# Side-chain changes in a minibinder against Streptomyces TraB

The starting design was a 93-residue minibinder with three helices and no reliable predicted placement on its target, the conjugal transfer protein TraB from Streptomyces (possibly a single domain of it).

Target sequence: MTEIALTSDQNNYRAVQRKLHIFTQAMDAASSELSVVVRRMYQHAKTVSATADQLGDADGDEKYVDLTNLVAQALTEAAVATARTRNAAMEAAEASKAARESHRNKYAALDDVRTTRTTKTPKPGFWAY

Starting design: EEEEEEEERRRRRRRRRREGGGDDDDDVAIEEVFEQKDEVAFFFEKNKKKVKKAYELAKKIGGGGDDDEEEIEELAIPIDDIAPPIFNAMRNF

The two are predicted to dock like this:
Amino acid sequence: MTEIALTSDQNNYRAVQRKLHIFTQAMDAASSELSVVVRRMYQHAKTVSATADQLGDADGDEKYVDLTNLVAQALTEAAVATARTRNAAMEAAEASKAARESHRNKYAALDDVRTTRTTKTPKPGFWAY
Amino acid sequence: EEEEEEEERRRRRRRRRREGGGDDDDDVAIEEVFEQKDEVAFFFEKNKKKVKKAYELAKKIGGGGDDDEEEIEELAIPIDDIAPPIFNAMRNF
């Protein structure tokens, strides 16, 4: 079954462009949110580590000091995992942006037929999607 | 008009793959986007597991018979509040 030449090539071109643009924006937003999470996790790991130091300085229970340090380590490892997810979202946004440019370069002629358009011209704001 | 566009998008947006060597570079670029989407989903799920593990350990310190729960609650990170934009982005693509 073949779909390469659909009835409205111009509509297909614009739909693909919009979808890639929306995905790029979503991945950039996800990367931004994950950056905040990474900072907060490192902050919490530092706070927990400082708590362990205070317990040790006050001759607190060694088991409690060790357990508190394990929490700090787990938070640091979680921050690393979150940073990897942030990086993946950044790479997905870059890939989507590159795909959008490649698609535009190949198919821009379909959108550039305005010199042959009919008498009906859409208003400029109509294409803002 | 939105219903008309929405139904056309749903019914006709189905794109079939084309088999053949030496084809368009944009098909390869778009396939890369789908692979990157899968990578994001994979790392996101691993991230959630590690965050959950850290949160459970923090609660054990607070629940181990100690009485100052306010300090322990500040150490907790609400995972569900952090994830919604990511989940929506992955679902909507």

All structures and binding outcomes here came from computation, and none was measured. Each variant was compared with its parent, the best design up to that point.

## The first helix

The first variant carried R15M, in the binder's arginine-rich helix 1. With the parent unplaced, R15 had no identifiable partner. Computed binding stayed about level, and the change was not kept. M15 formed no consistent contact with TraB.

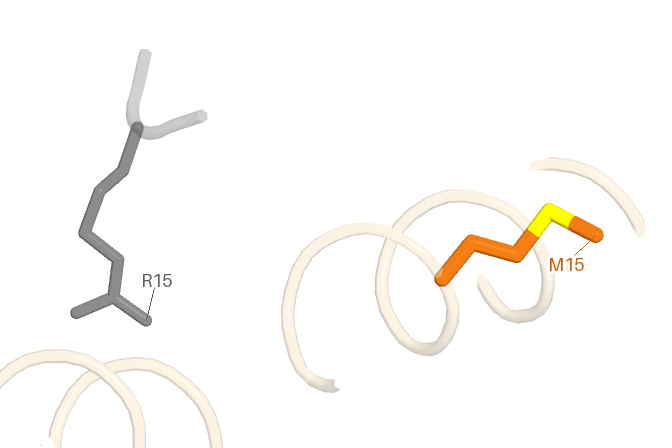
R15M, with the old side chain in gray and the new in orange; target residues, blue in these close-ups, are too distant to appear. Throughout, dashed lines are the polar contacts of just the one model drawn; the text counts only contacts that most of the models share.

R13G removed a nearby side chain that likewise had no known partner. Predicted affinity was essentially unchanged, and the binder still lacked a dependable pose, so the starting design remained the parent.

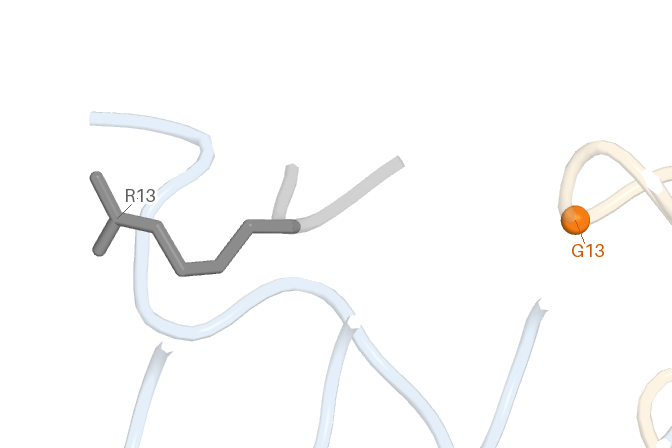
R13G, with no target residue near enough to be drawn.

## Helices 2 and 3 at the target surface

P78D replaced a helix 3 proline, also without assignable contacts. Predicted affinity rose sharply, and this variant became the parent. The binder now had a defined pose, with D78 forming a salt bridge to target R40. That charge pair probably helped fix its position, although removing a proline, which lacks the amide hydrogen needed for helical hydrogen bonding, may also have contributed.

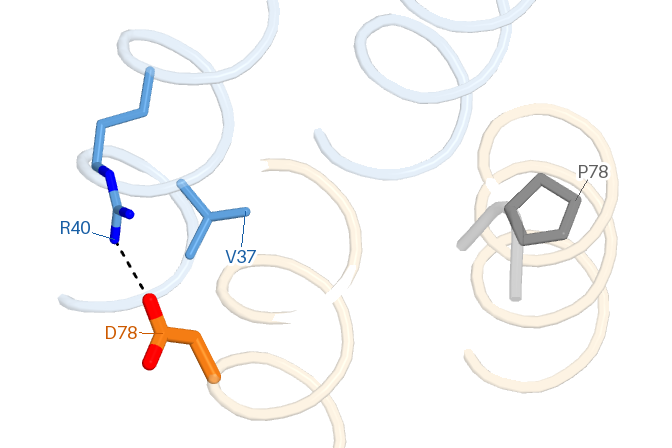
P78D beside target V37 and R40.

In helix 2, F44L exchanged a ring that rested against target T85 for a smaller, branched side chain. Computed binding went up, and the change was carried forward. L44 touched the same threonine, so the contacts did not explain the gain; leucine may simply have fitted the space more comfortably.

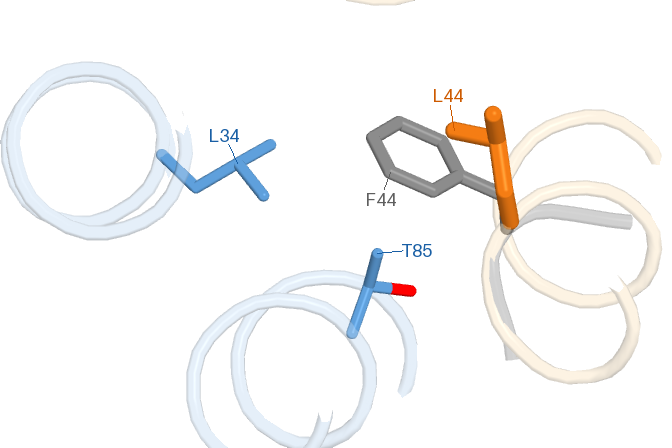
F44L with target L34 and T85.

D68N took the charge from a helix 3 aspartate that lay against target H44 and hydrogen-bonded to it. The change was predicted to destabilize the complex severely, and it was dropped. The binder could no longer be placed with confidence. Asparagine is similar in size but trades an acceptor oxygen for a donor group, which suggested that the histidine preferred a carboxylate partner.

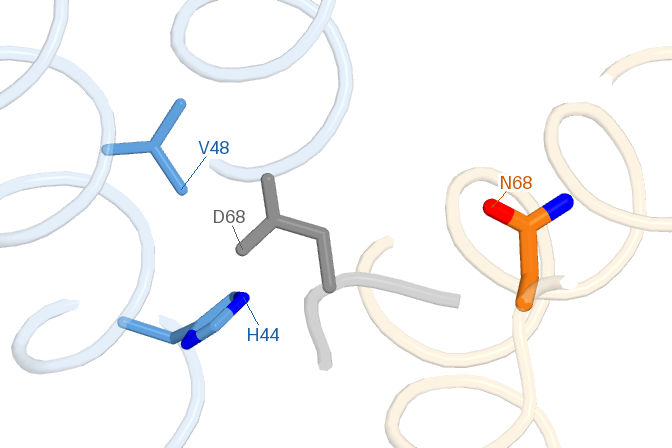
D68N near target H44 and V48.

Farther along helix 3, A89K put a long, charged side chain in place of an alanine touching target F23. Computed binding dropped steeply, and the parent was retained. Again no reliable pose emerged. A hydrophobic patch that accommodated a methyl group probably had neither the room nor the polar partners for lysine.

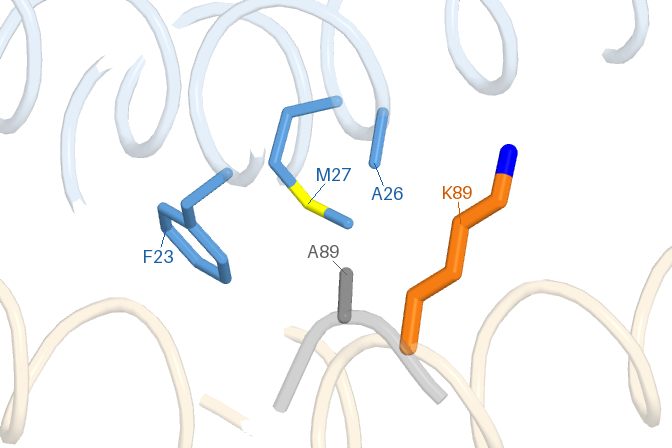
A89K with target F23, A26 and M27.

## Along helix 2 and across to helix 3

I30K altered a helix 2 residue that only grazed target A99. Predicted affinity fell, and the variant was set aside. K30 found no lasting partner, while binder V33 lost its contact with target F23 and binder E71 its salt bridge to target R40. Such distant losses suggested that the binder had shifted.

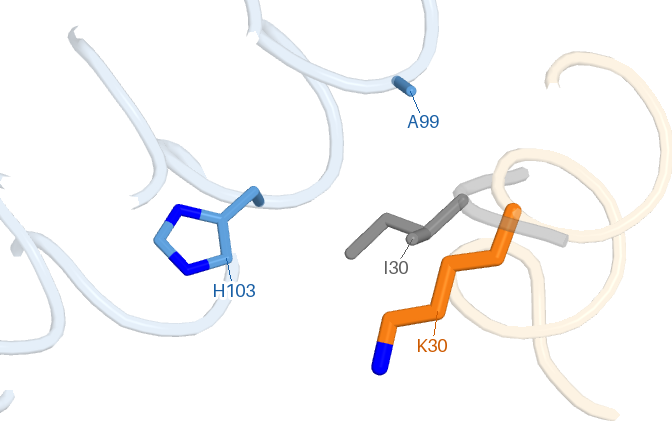
I30K near target A99 and H103.

The next variant paired two helix 2 changes, F43Y/L57V. F43 had lain against target R84, T85 and A88, with a backbone hydrogen bond to T85, while L57 touched target L70. Together they were predicted to stabilize the complex, and both entered the parent. Y43 kept all the phenylalanine's contacts, and V57 met target V71 as well as L70. The shorter valine may have allowed closer packing, or the tyrosine hydroxyl may have suited the polar surroundings, but neither change was tested alone.

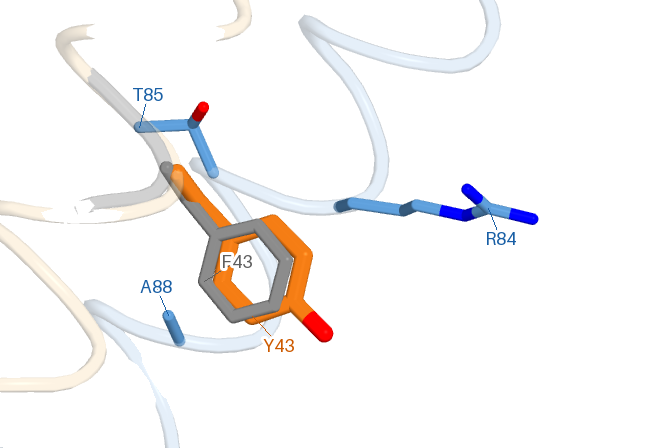
F43Y, from F43Y/L57V, against target R84, T85 and A88.

D67N neutralized a helix 3 aspartate with no persistent target contact. Computed binding went down, so D67 stayed. N67 merely brushed target H44, which did little to explain the decline. The negative charge may have mattered at a distance, or helped stabilize the start of the binder's helix.

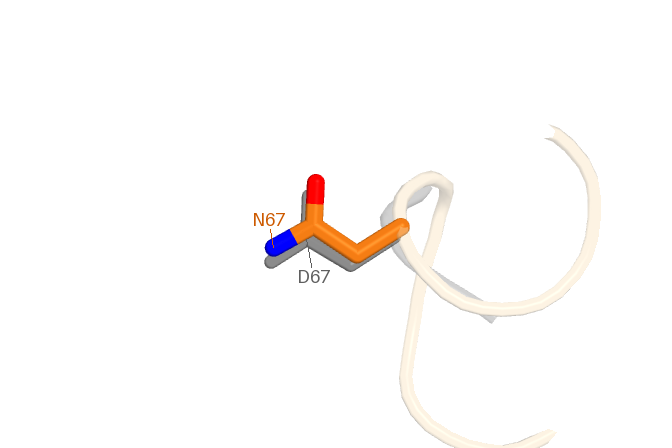
D67N, with no target residue within drawing range.

Y43W enlarged the binder ring lying across target R84, T85 and A88. Predicted affinity hardly moved, and tyrosine was retained. W43 kept R84, T85 and the backbone hydrogen bond but exchanged A88 for A81, and binder K50 gained a contact with target E77. This site apparently tolerated a larger ring without rewarding it.

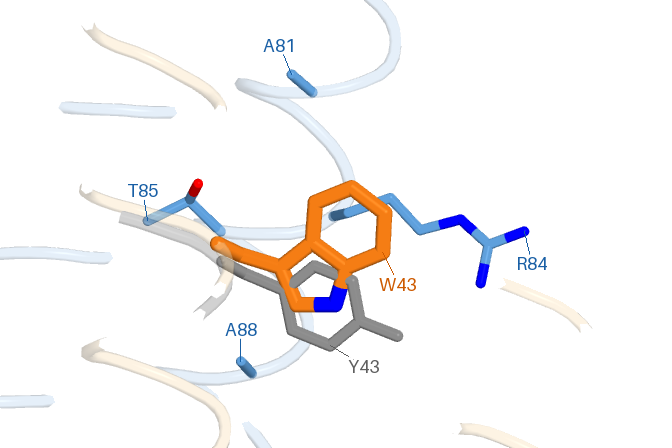
Y43W with target A81, R84, T85 and A88.

## The middle of the interface and its margins

L75Q made a polar residue of the helix 3 leucine that nestled against target R40 and M41. Predicted affinity fell a long way, and the variant was discarded. No trustworthy pose remained. Methionine and the aliphatic stem of arginine offer a nonpolar surface, probably a poor setting for glutamine's amide.

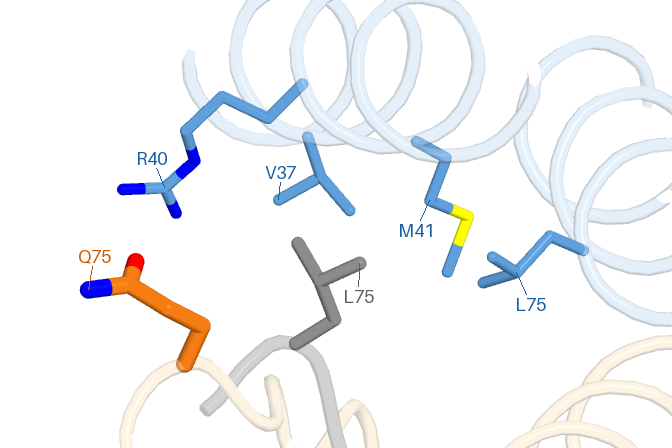
L75Q with target V37, R40, M41 and L75.

V40M lengthened a helix 2 side chain seated against target M27 and A88. This was predicted to destabilize the complex greatly and was not adopted. M40 left M27 and lay against target T85, A88 and A89, while binder N47 and V51 picked up target T85 and M41, respectively. The longer chain may have pushed the helix out of its favored seat, a cost the new contacts did not offset.

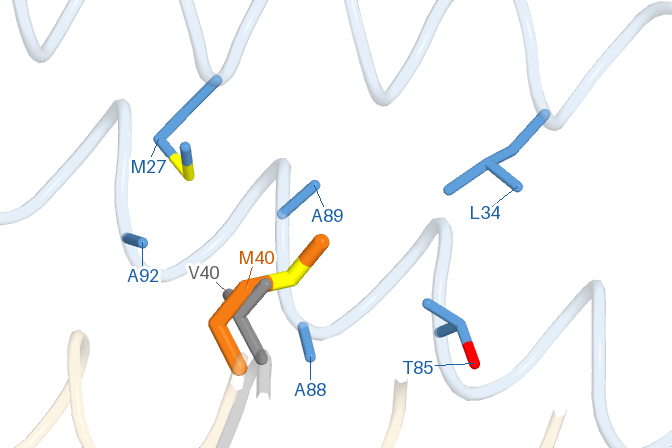
V40M among target M27, L34, T85, A88, A89 and A92.

D24M/I79R combined a change at a loop aspartate, which lightly touched target K106, with one at a helix 3 isoleucine in contact with target V37. Computed binding went down heavily, and neither was kept. M24 made a backbone hydrogen bond to target S102, and R79 had no stable partner. Binder D25, D26 and L75 gained contacts with target K106, H103 and L75, respectively, while binder K37, E71 and I72 lost theirs with target F23, H44 and L75. An arginine near target R40 could have been repelled, but the two changes could not be judged separately.

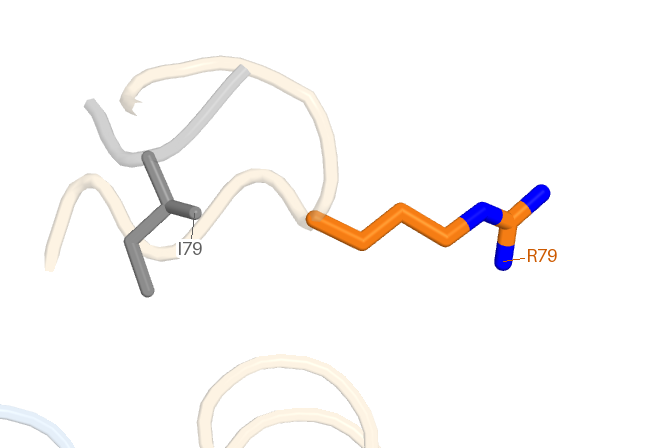
I79R, from D24M/I79R, with no target residue close enough to show.

Q36P introduced proline into helix 2, where the glutamine leaned on target E91 and A92. Predicted affinity plunged, and the parent stood. The binder lost its defined placement, plausibly because proline both removed those contacts and distorted a helix running along the interface.

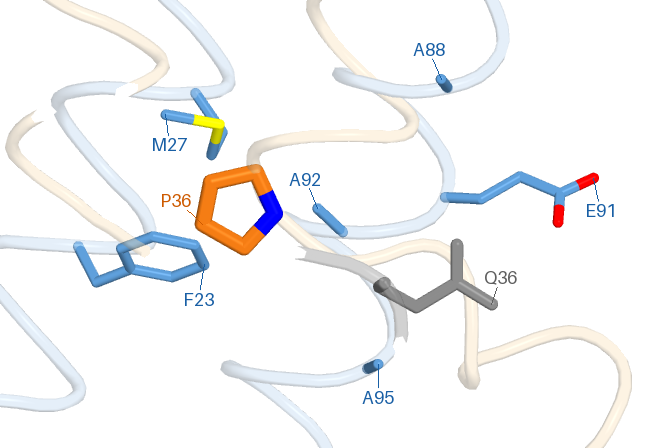
Q36P with nearby target residues, including F23, E91, A92 and A95.

## Around target H44

D68G removed the binder side chain that hydrogen-bonded to target H44. Computed binding went down, and the aspartate was kept. G68 made no regular contact. As with D68N, loss of the carboxylate was a likely cause, though the contacts did not show why asparagine, tested in an earlier parent, cost more.

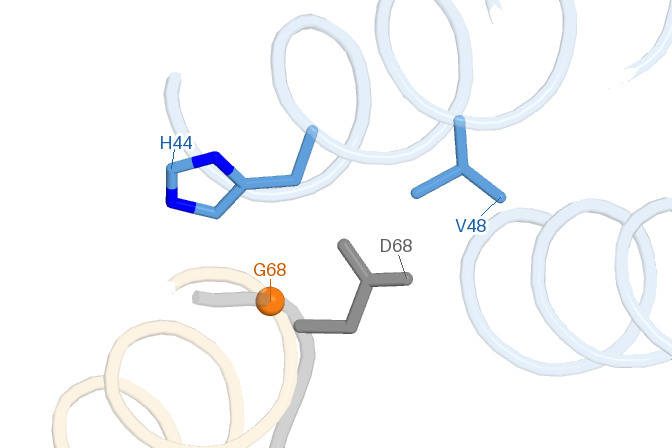
D68G near target H44 and V48.

L75F placed an aromatic ring where the binder's leucine met target R40 and M41. Predicted affinity rose, and the change was kept. F75 held both contacts and also reached target H44 and L75. Elsewhere, binder D24 gained a salt bridge to target K106, and binder I79 lost touch with target V37. Together with L75Q, this suggested a site that favored nonpolar side chains and had room for a broader one.

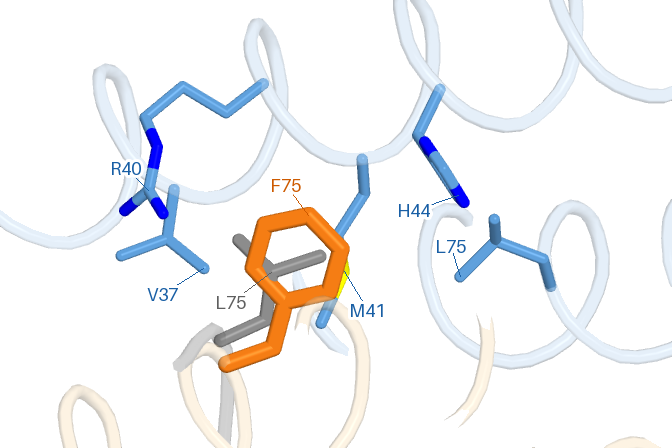
L75F among target V37, R40, M41, H44 and L75.

## The assembled interface

The best design carried F43Y/F44L/L57V/L75F/P78D. It had a confidently modelled interface and far higher predicted affinity than the start.

Final design: EEEEEEEERRRRRRRRRREGGGDDDDDVAIEEVFEQKDEVAFYLEKNKKKVKKAYEVAKKIGGGGDDDEEEIEEFAIDIDDIAPPIFNAMRNF

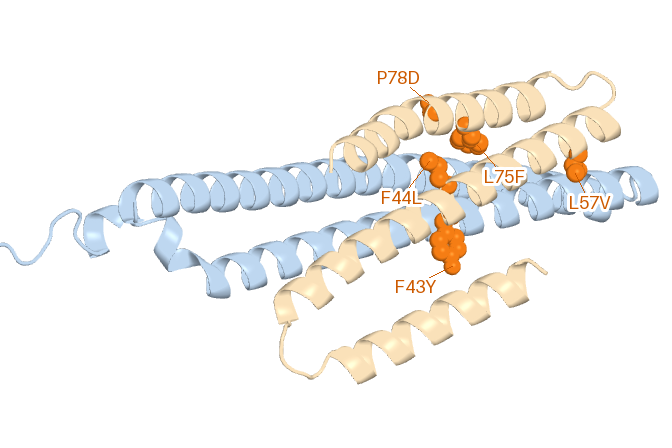
The final complex, with TraB in pale blue, the binder in pale orange and the side chains that differ from the start as orange spheres.

The predictions favored two binder helices laid along a helical, largely nonpolar target surface. On helix 3, they favored aspartates at 78 and 68, facing target R40 and H44, with phenylalanine at 75 between them against target M41. Aspartate at 67 and alanine at 89 were also preferred to the alternatives tried. Binder I82, I86 and F93, never varied, extended the packing toward target L34, M27 and F23.

On helix 2, the predictions favored compact valine at 40 against target M27 and A88, and leucine over phenylalanine at 44 against target T85. Tyrosine and tryptophan served about equally at 43, while valine at 57 was supported only alongside Y43. Salt bridges from binder D24 to target K106 and from binder K50 to target E77 supplemented the packing.

The predictions argued against lysine at binder positions 30 and 89, glutamine at 75, methionine at 40, proline at 36 or 78, removing the charge at 67 or 68, and the pair D24M/I79R.